The target is a fungal mitochondrial import inner membrane translocase subunit.

Target sequence: MADKFDEATQKELNTFLETAQAQARLQSTISTLTSTCWDKCITGTPSTRFSRGEESCLANCVERFLDTSIYLVGRLEEQRNQAGASS

Starting minibinder sequence: MSNLSIEEKIDLLYEAEGLTEIIEIVQELTVEEANEIQKQLLADDSEEGKEMQMKIIFQIDFYLRLNQ

The two are predicted to dock like this:
Amino acid sequence: MADKFDEATQKELNTFLETAQAQARLQSTISTLTSTCWDKCITGTPSTRFSRGEESCLANCVERFLDTSIYLVGRLEEQRNQAGASS
Amino acid sequence: MSNLSIEEKIDLLYEAEGLTEIIEIVQELTVEEANEIQKQLLADDSEEGKEMQMKIIFQIDFYLRLNQ
């Protein structure tokens, strides 16, 4: 993490992550991104191992999300983005 | 190796030089080890290495989904 957010935002993020709700929201965000990449890359039923194509697709998808979302992952805006609780 | 501690396995994951090595390490975990490593990484509030941490977390999450 060479790219730092400002200190006030970072303090709020740390406090948020230490609560049970924050942990649940972080896990939900991770689950949403995992499902998105899975749906995009896994078109059949894989066996106990991913194929090379599946591995590459998943890695690329994760990297694109991290590149786009890094400034948002620790911010409250992610909770609204993955608010699939209404679905 | 089944004799490595959870901390030693986490160190290996952070030392990995790419996704292929991360996947190789993750695929050798038991489901219990994968859950414990993910739990510890999610509880880690350090800002250093966050991108690598997230990459590892996602690979473990894919592995757990594959093996559930």
């Amino acid at each position: 993490m060479a790219d730092k957010f400002d200190e006030a935002t970072q303090k709020e993020l740390n406090t948020f992550l230490e609560t049970a709700q924050a942990q649940a929201r972080l896990q939900s965000t991770i689950s949403t991104l995992t499902s998105t990449c899975w749906d995009k890359c896994i078109t059949g039923t894989p066996s106990t191992r991913f194929s090379r194509g599946e591995e590459s697709c998943l890695a690329n998808c994760v990297e694109r999300f991290l590149d786009t979302s890094i400034y948002l992952v620790g911010r409250l805006e992610e909770q609204r983005n993955q608010a699939g609780a209404s679905s | 190796m089944s004799n490595l501690s959870i901390e030693e396995k986490i160190d290996l994951l952070y030392e990995a030089e790419g996704l292929t090595e991360i996947i190789e390490i993750v695929q050798e975990l038991t489901v219990e080890e994968a859950n414990e490593i993910q739990k510890q990484l999610l509880a880690d509030d350090s800002e250093e290495g966050k991108e690598m941490q997230m990459k590892i977390i996602f690979q473990i999450d894919f592995y757990l989904r594959l093996n559930q």

All structures and effects on binding described here are computed, and none has been tested by experiment.

## Step 1: Lys55→Asn

Relative to the starting design, the binder with Lys55→Asn is predicted to bind far worse. Lys55, in the binder's fourth helix, rests against target Leu66, whereas the variant cannot be placed reliably. Asparagine may be too short to replace lysine's hydrocarbon stem, and it suits helices less well. The starting sequence remains the working design.

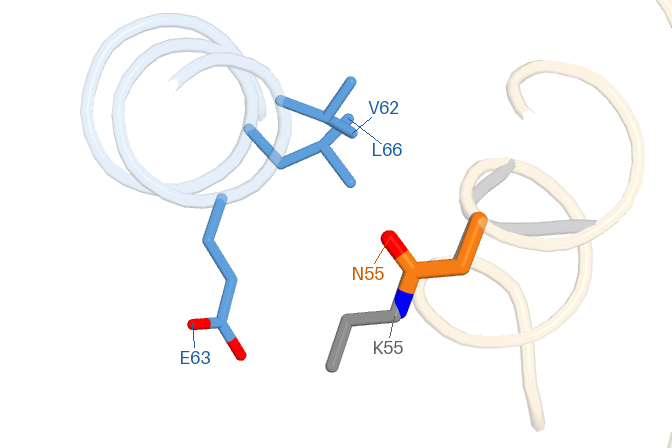
Lys55→Asn overlaid on the earlier pose, with the old side chain gray, the new one orange, and target Val62, Glu63 and Leu66 blue. The close-ups each come from a single predicted structure, whose polar contacts are dashed; some don't hold up in repeat predictions, and the text doesn't count them.

## Step 2: Ile57→Leu, Arg65→Asn, Leu66→Phe

With Ile57→Leu, Arg65→Asn and Leu66→Phe, predicted binding falls sharply. In the working design, Ile57 meets target Ile30, while Arg65 hydrogen-bonds to target Ser35 and lies against its Trp38. Binder Leu66 nestles between that tryptophan and the target's Pro46–Phe50 loop. The variant has no dependable pose, and the loss cannot be assigned to one swap.

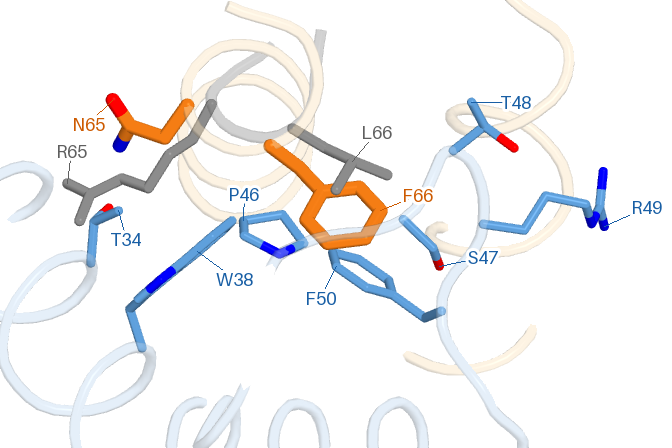
Leu66→Phe and Arg65→Asn beside target Thr34, Trp38 and the Pro46–Phe50 loop.

## Step 3: Leu42→Pro

In the Leu42→Pro variant, modeled recognition of the target is much poorer than in the working design. Leu42, in the binder's third helix, contacts target Leu26 and Gln27; with proline, no convincing complex emerges. Proline lacks both leucine's reach and a backbone NH, so it may remove the contact and distort the helix.

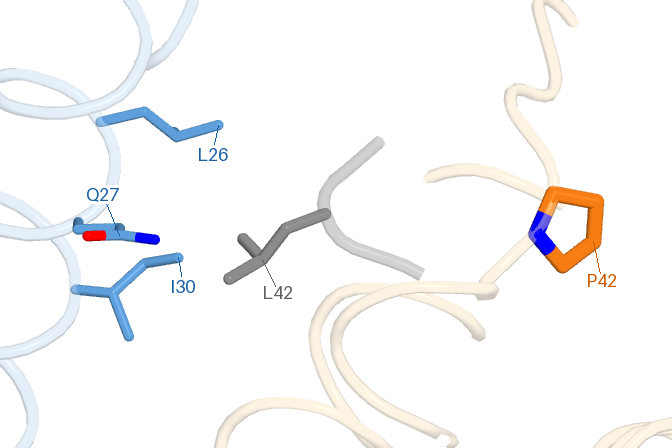
Leu42→Pro overlaid on the earlier pose, near target Leu26, Gln27 and Ile30.

## Step 4: Gln27→Glu, Phe58→Ile, Arg65→Lys

Relative to the working design, a variant with Gln27→Glu, Phe58→Ile and Arg65→Lys is expected to bind about equally well. Where Gln27 only grazes the target, Glu27 forms a salt bridge with target Arg49 but also approaches the like-charged Glu55. Ile58 keeps target Ile30, Leu33 and Val62 while losing target Leu66. Lys65 retains target Trp38 without the hydrogen bond to Ser35. Gains and losses may cancel, and the swaps are not kept.

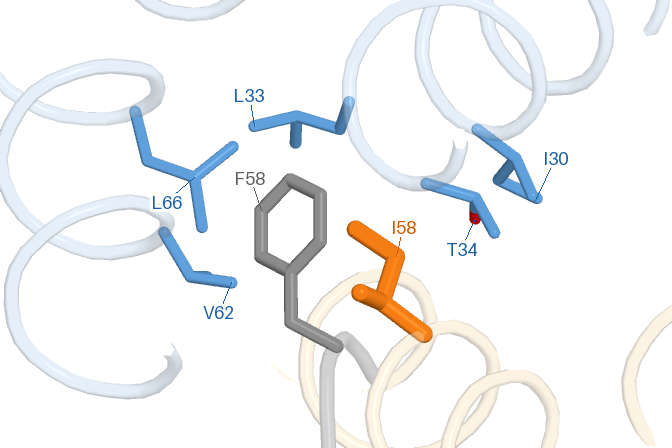
Phe58→Ile among target Ile30, Leu33, Thr34, Val62 and Leu66.

## Step 5: Gln59→Met

With Gln59→Met, predicted binding goes up. Gln59, in the fourth helix, has no steady partner, whereas methionine settles against target Val62. A flexible, nonpolar chain plausibly suits this hydrophobic surface better than an amide. The binder's second helix also gains contacts, including Ile23 with target Phe50 and a salt bridge from Glu24 to target Arg49, although contacts with target Gln27 and Ile70 lapse elsewhere. Met59 enters the working design.

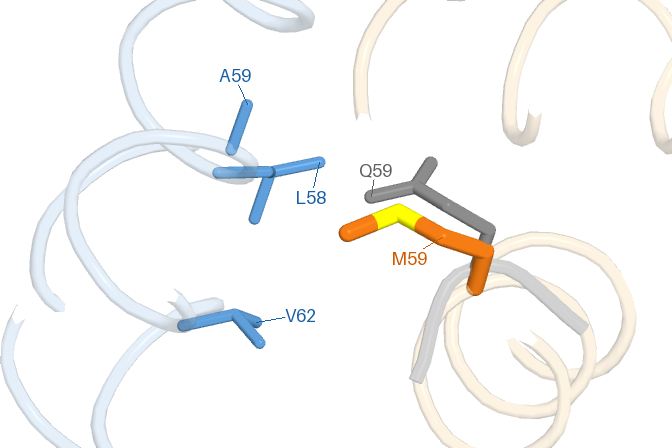
Gln59→Met beside target Leu58, Ala59 and Val62.

## Step 6: Thr20→Lys, Gln53→Lys, Asp61→Pro

In the variant with Thr20→Lys, Gln53→Lys and Asp61→Pro, computed recognition improves over the working design. Thr20, in the second helix, hardly reaches the target; Lys20 hydrogen-bonds to target Ser56, despite the nearby positive charge of target Arg52. Binder position 53 has no lasting contact before or after.

Pro61 gives up aspartate's hydrogen bond to target Thr34 but lies against both Thr34 and Ile30. Although proline usually strains a helix, its compact nonpolar ring may fit this spot. All three swaps are carried forward, with their separate contributions unresolved.

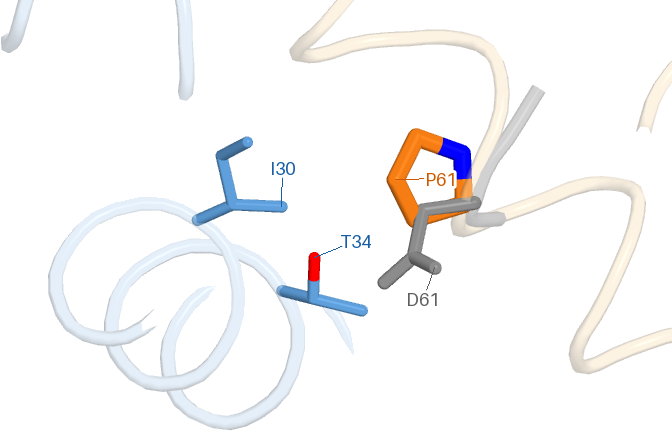
Asp61→Pro beside target Ile30 and Thr34.

## Step 7: Phe58→Asp, Pro61→Ala, Tyr63→Leu

Against the new working design, the combination of Phe58→Asp, Pro61→Ala and Tyr63→Leu is predicted to bind far worse. Binder Phe58 covers target Leu26, Thr29, Ile30, Leu33, Phe65 and Leu66, whereas Tyr63 only brushes target Phe50. The variant finds no reliable placement. Burying a carboxylate in that largely nonpolar patch is a likely cause, though the other swaps may contribute.

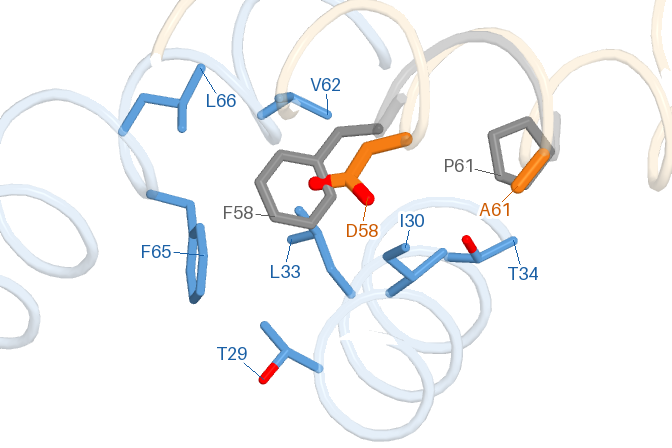
Phe58→Asp and Pro61→Ala overlaid on the earlier pose, with target residues including Ile30, Leu33, Thr34 and Phe65.

## Step 8: Lys20→Trp, Ile23→Tyr, Met54→Glu

Modeled binding drops steeply with Lys20→Trp, Ile23→Tyr and Met54→Glu. Beforehand, Lys20 bonds to target Ser56, Ile23 touches target Phe50 and Glu55, and Met54 meets target Leu26. Afterward the pose is too uncertain to read. Crowding by the aromatic rings and a charge beside Leu26 are both possible explanations.

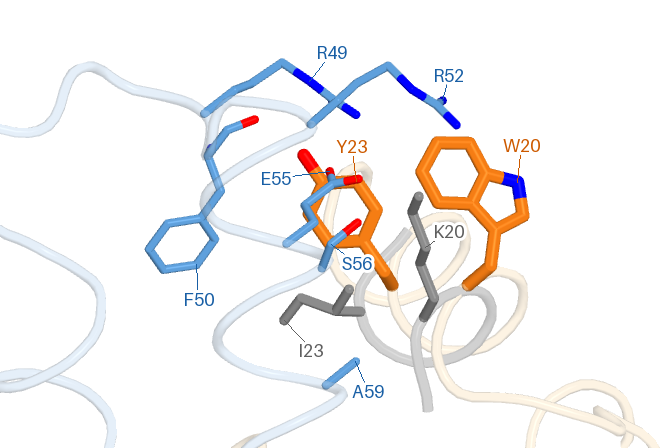
Lys20→Trp and Ile23→Tyr overlaid on the earlier pose, near target Phe50, Arg52, Glu55 and Ser56.

## Step 9: Phe62→Trp

In the Phe62→Trp variant, predicted recognition is far poorer than in the working design. Phe62, in the fourth helix, occupies a pocket lined by target Thr34, Cys37, Phe50, Leu58 and Val62. Tryptophan yields no trustworthy complex, which suggests that the pocket cannot accommodate the larger ring system.

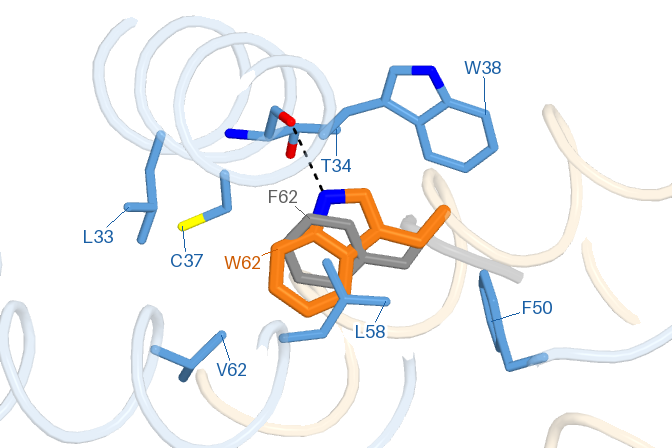
Phe62→Trp amid target residues including Thr34, Cys37, Phe50, Leu58 and Val62.

## Step 10: Glu24→Gly, Glu28→Lys, Tyr63→Phe

Compared with the working design, the variant with Glu24→Gly, Glu28→Lys and Tyr63→Phe is expected to bind about the same. Gly24 removes a negative charge near target Glu55, while Lys28 forfeits a salt bridge with target Arg49. Either ring at binder position 63 merely skims target Phe50. Relieved repulsion may offset lost attraction, and the working design is unchanged.

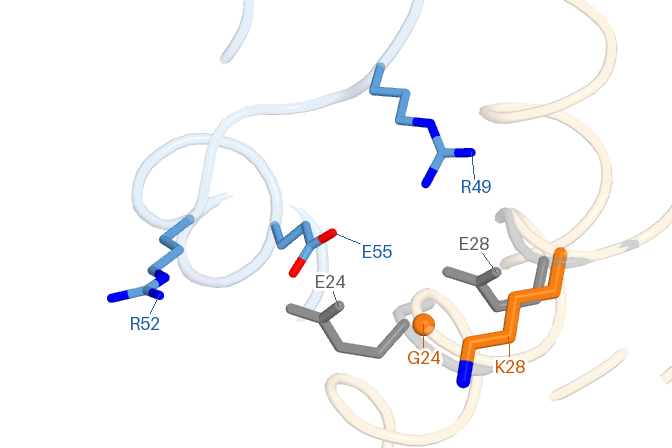
Glu24→Gly and Glu28→Lys near target Arg49, Arg52 and Glu55.

## Step 11: Phe62→Ile

With Phe62→Ile, computed binding goes down. Isoleucine still touches target Thr34, Phe50 and Leu58 but no longer reaches Cys37 or Val62. Elsewhere, binder Met54 loses target Leu26 and Pro61 loses target Thr34. Isoleucine seems to underfill the pocket that tryptophan may overfill, so phenylalanine stays.

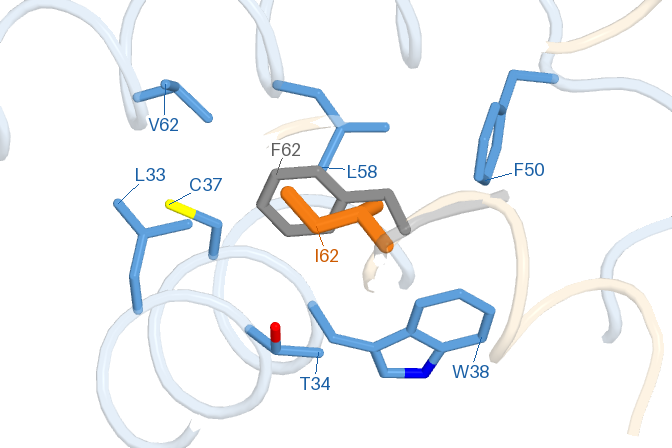
Phe62→Ile amid target residues including Thr34, Cys37, Phe50, Leu58 and Val62.

## Step 12: Lys20→Trp, Ile23→Met, Pro61→Ser

In the variant with Lys20→Trp, Ile23→Met and Pro61→Ser, modeled recognition is much poorer than in the working design. Trp20 trades the hydrogen bond to target Ser56 for contact with Glu55, and Met23 keeps isoleucine's partners. Ser61 retains target Thr34 but loses Ile30. Reduced nonpolar cover there may matter, though no swap is isolated.

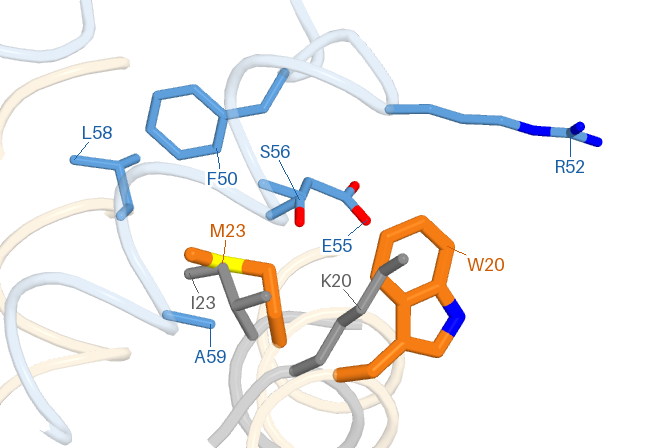
Ile23→Met and Lys20→Trp near target Phe50, Arg52, Glu55 and Ser56.

## Step 13: Glu24→Phe, Met59→Trp, Leu66→Val

Relative to the working design, the binder with Glu24→Phe, Met59→Trp and Leu66→Val is predicted to bind far worse. Phe24 finds no steady partner, and Trp59 keeps target Leu58 but exchanges Val62 for Ala59. The shorter Val66 loses Pro46 and Arg49 in the target loop. The second helix also gives up hydrogen bonds to target Ser56 and the Phe50 backbone, suggesting that the swaps together disturb the wider fit.

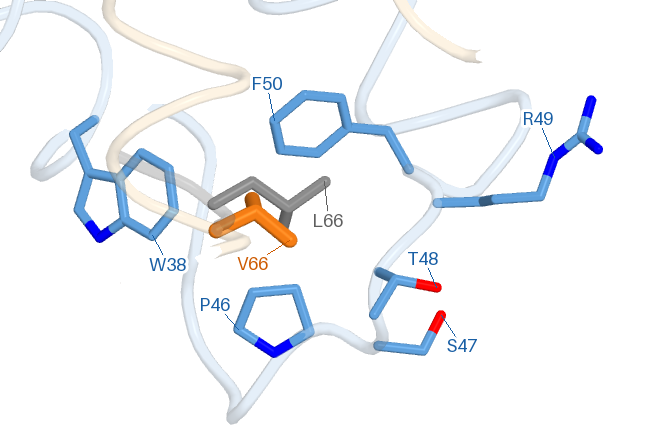
Leu66→Val beside target Trp38 and the Pro46–Phe50 loop.

## Step 14: Lys20→Tyr

With Lys20→Tyr, predicted binding stays roughly level. Tyrosine lies against target Glu55 and Ser56, shedding both lysine's hydrogen bond to Ser56 and its like-charge encounter with target Arg52. The position apparently tolerates an aromatic ring, so the earlier losses cannot simply be blamed on Trp20. The working design keeps lysine.

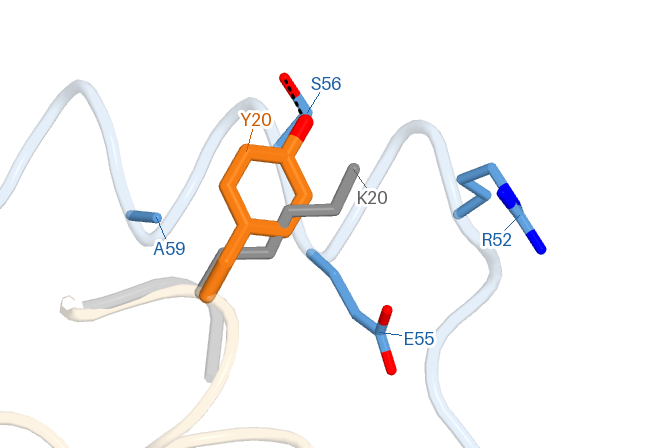
Lys20→Tyr near target Arg52, Glu55, Ser56 and Ala59.

## Step 15: Arg65→Leu

In the Arg65→Leu variant, computed recognition is far poorer than in the working design. Arg65, near the end of the fourth helix, lies against target Trp38; with leucine, no credible pose remains. A long, positively charged chain may suit the tryptophan ring, which would also fit the tolerance of lysine in step 4.

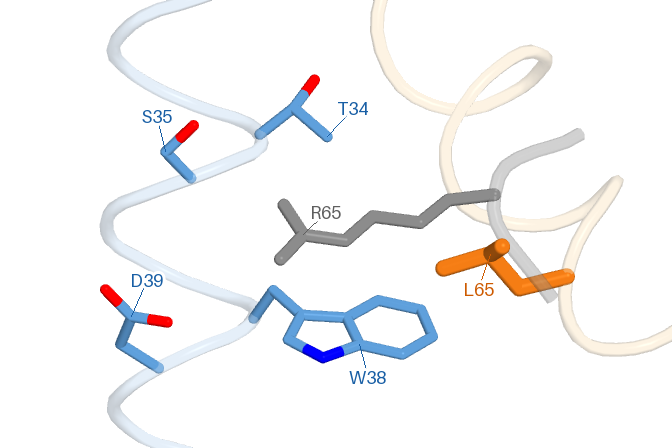
Arg65→Leu overlaid on the earlier pose, near target Thr34, Ser35, Trp38 and Asp39.

## Step 16: Pro61→Leu

Relative to the working design, the Pro61→Leu variant is expected to bind worse. Proline sits against target Ile30 and Thr34, which leucine, although larger, only grazes. Binder Phe58 meanwhile exchanges target Thr29 for Val62. Compact shape or backbone geometry seems to matter more here than hydrophobicity alone, and proline is retained.

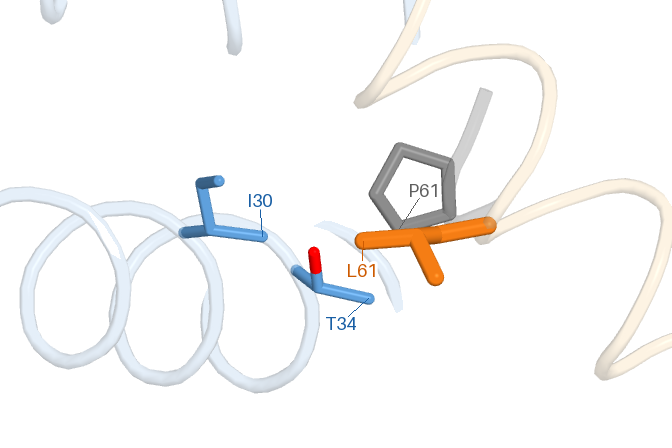
Pro61→Leu beside target Ile30 and Thr34.

## What the predictions favor

The best design comes from step 6 and carries Thr20→Lys, Gln53→Lys, Gln59→Met and Asp61→Pro. Its interface is modeled with confidence, and it is predicted to bind far better than the start.

Final sequence: MSNLSIEEKIDLLYEAEGLKEIIEIVQELTVEEANEIQKQLLADDSEEGKEMKMKIIFMIPFYLRLNQ

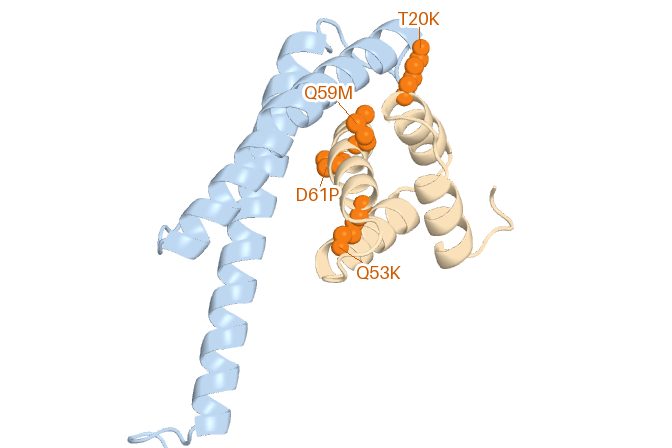
The final complex, with the target pale blue, the binder pale orange and side chains that differ from the start as orange spheres.

The predictions favor a binder whose fourth helix presents a closely fitted, mostly nonpolar face. Position 58 calls for a substantial hydrophobe against target Io30 and Leu33, and position 59 for methionine against target Val62. Proline is preferred at 61, and phenylalanine at 62 beside target Cys37 and Phe50. Near target Trp38 and its neighboring loop, the models favor a long cation at binder position 65 and, on evidence from combined swaps, leucine at 66. Binder Leu42 and Lys55 support this face, while the second helix appears more permissive at positions 20, 24 and 28.

The changes to avoid are proline at 42, asparagine at 55, leucine at 61 or 65, and a larger or smaller hydrophobe at 62. Acidic side chains at 54 and 58, facing the target's nonpolar patch, are probably disfavored too.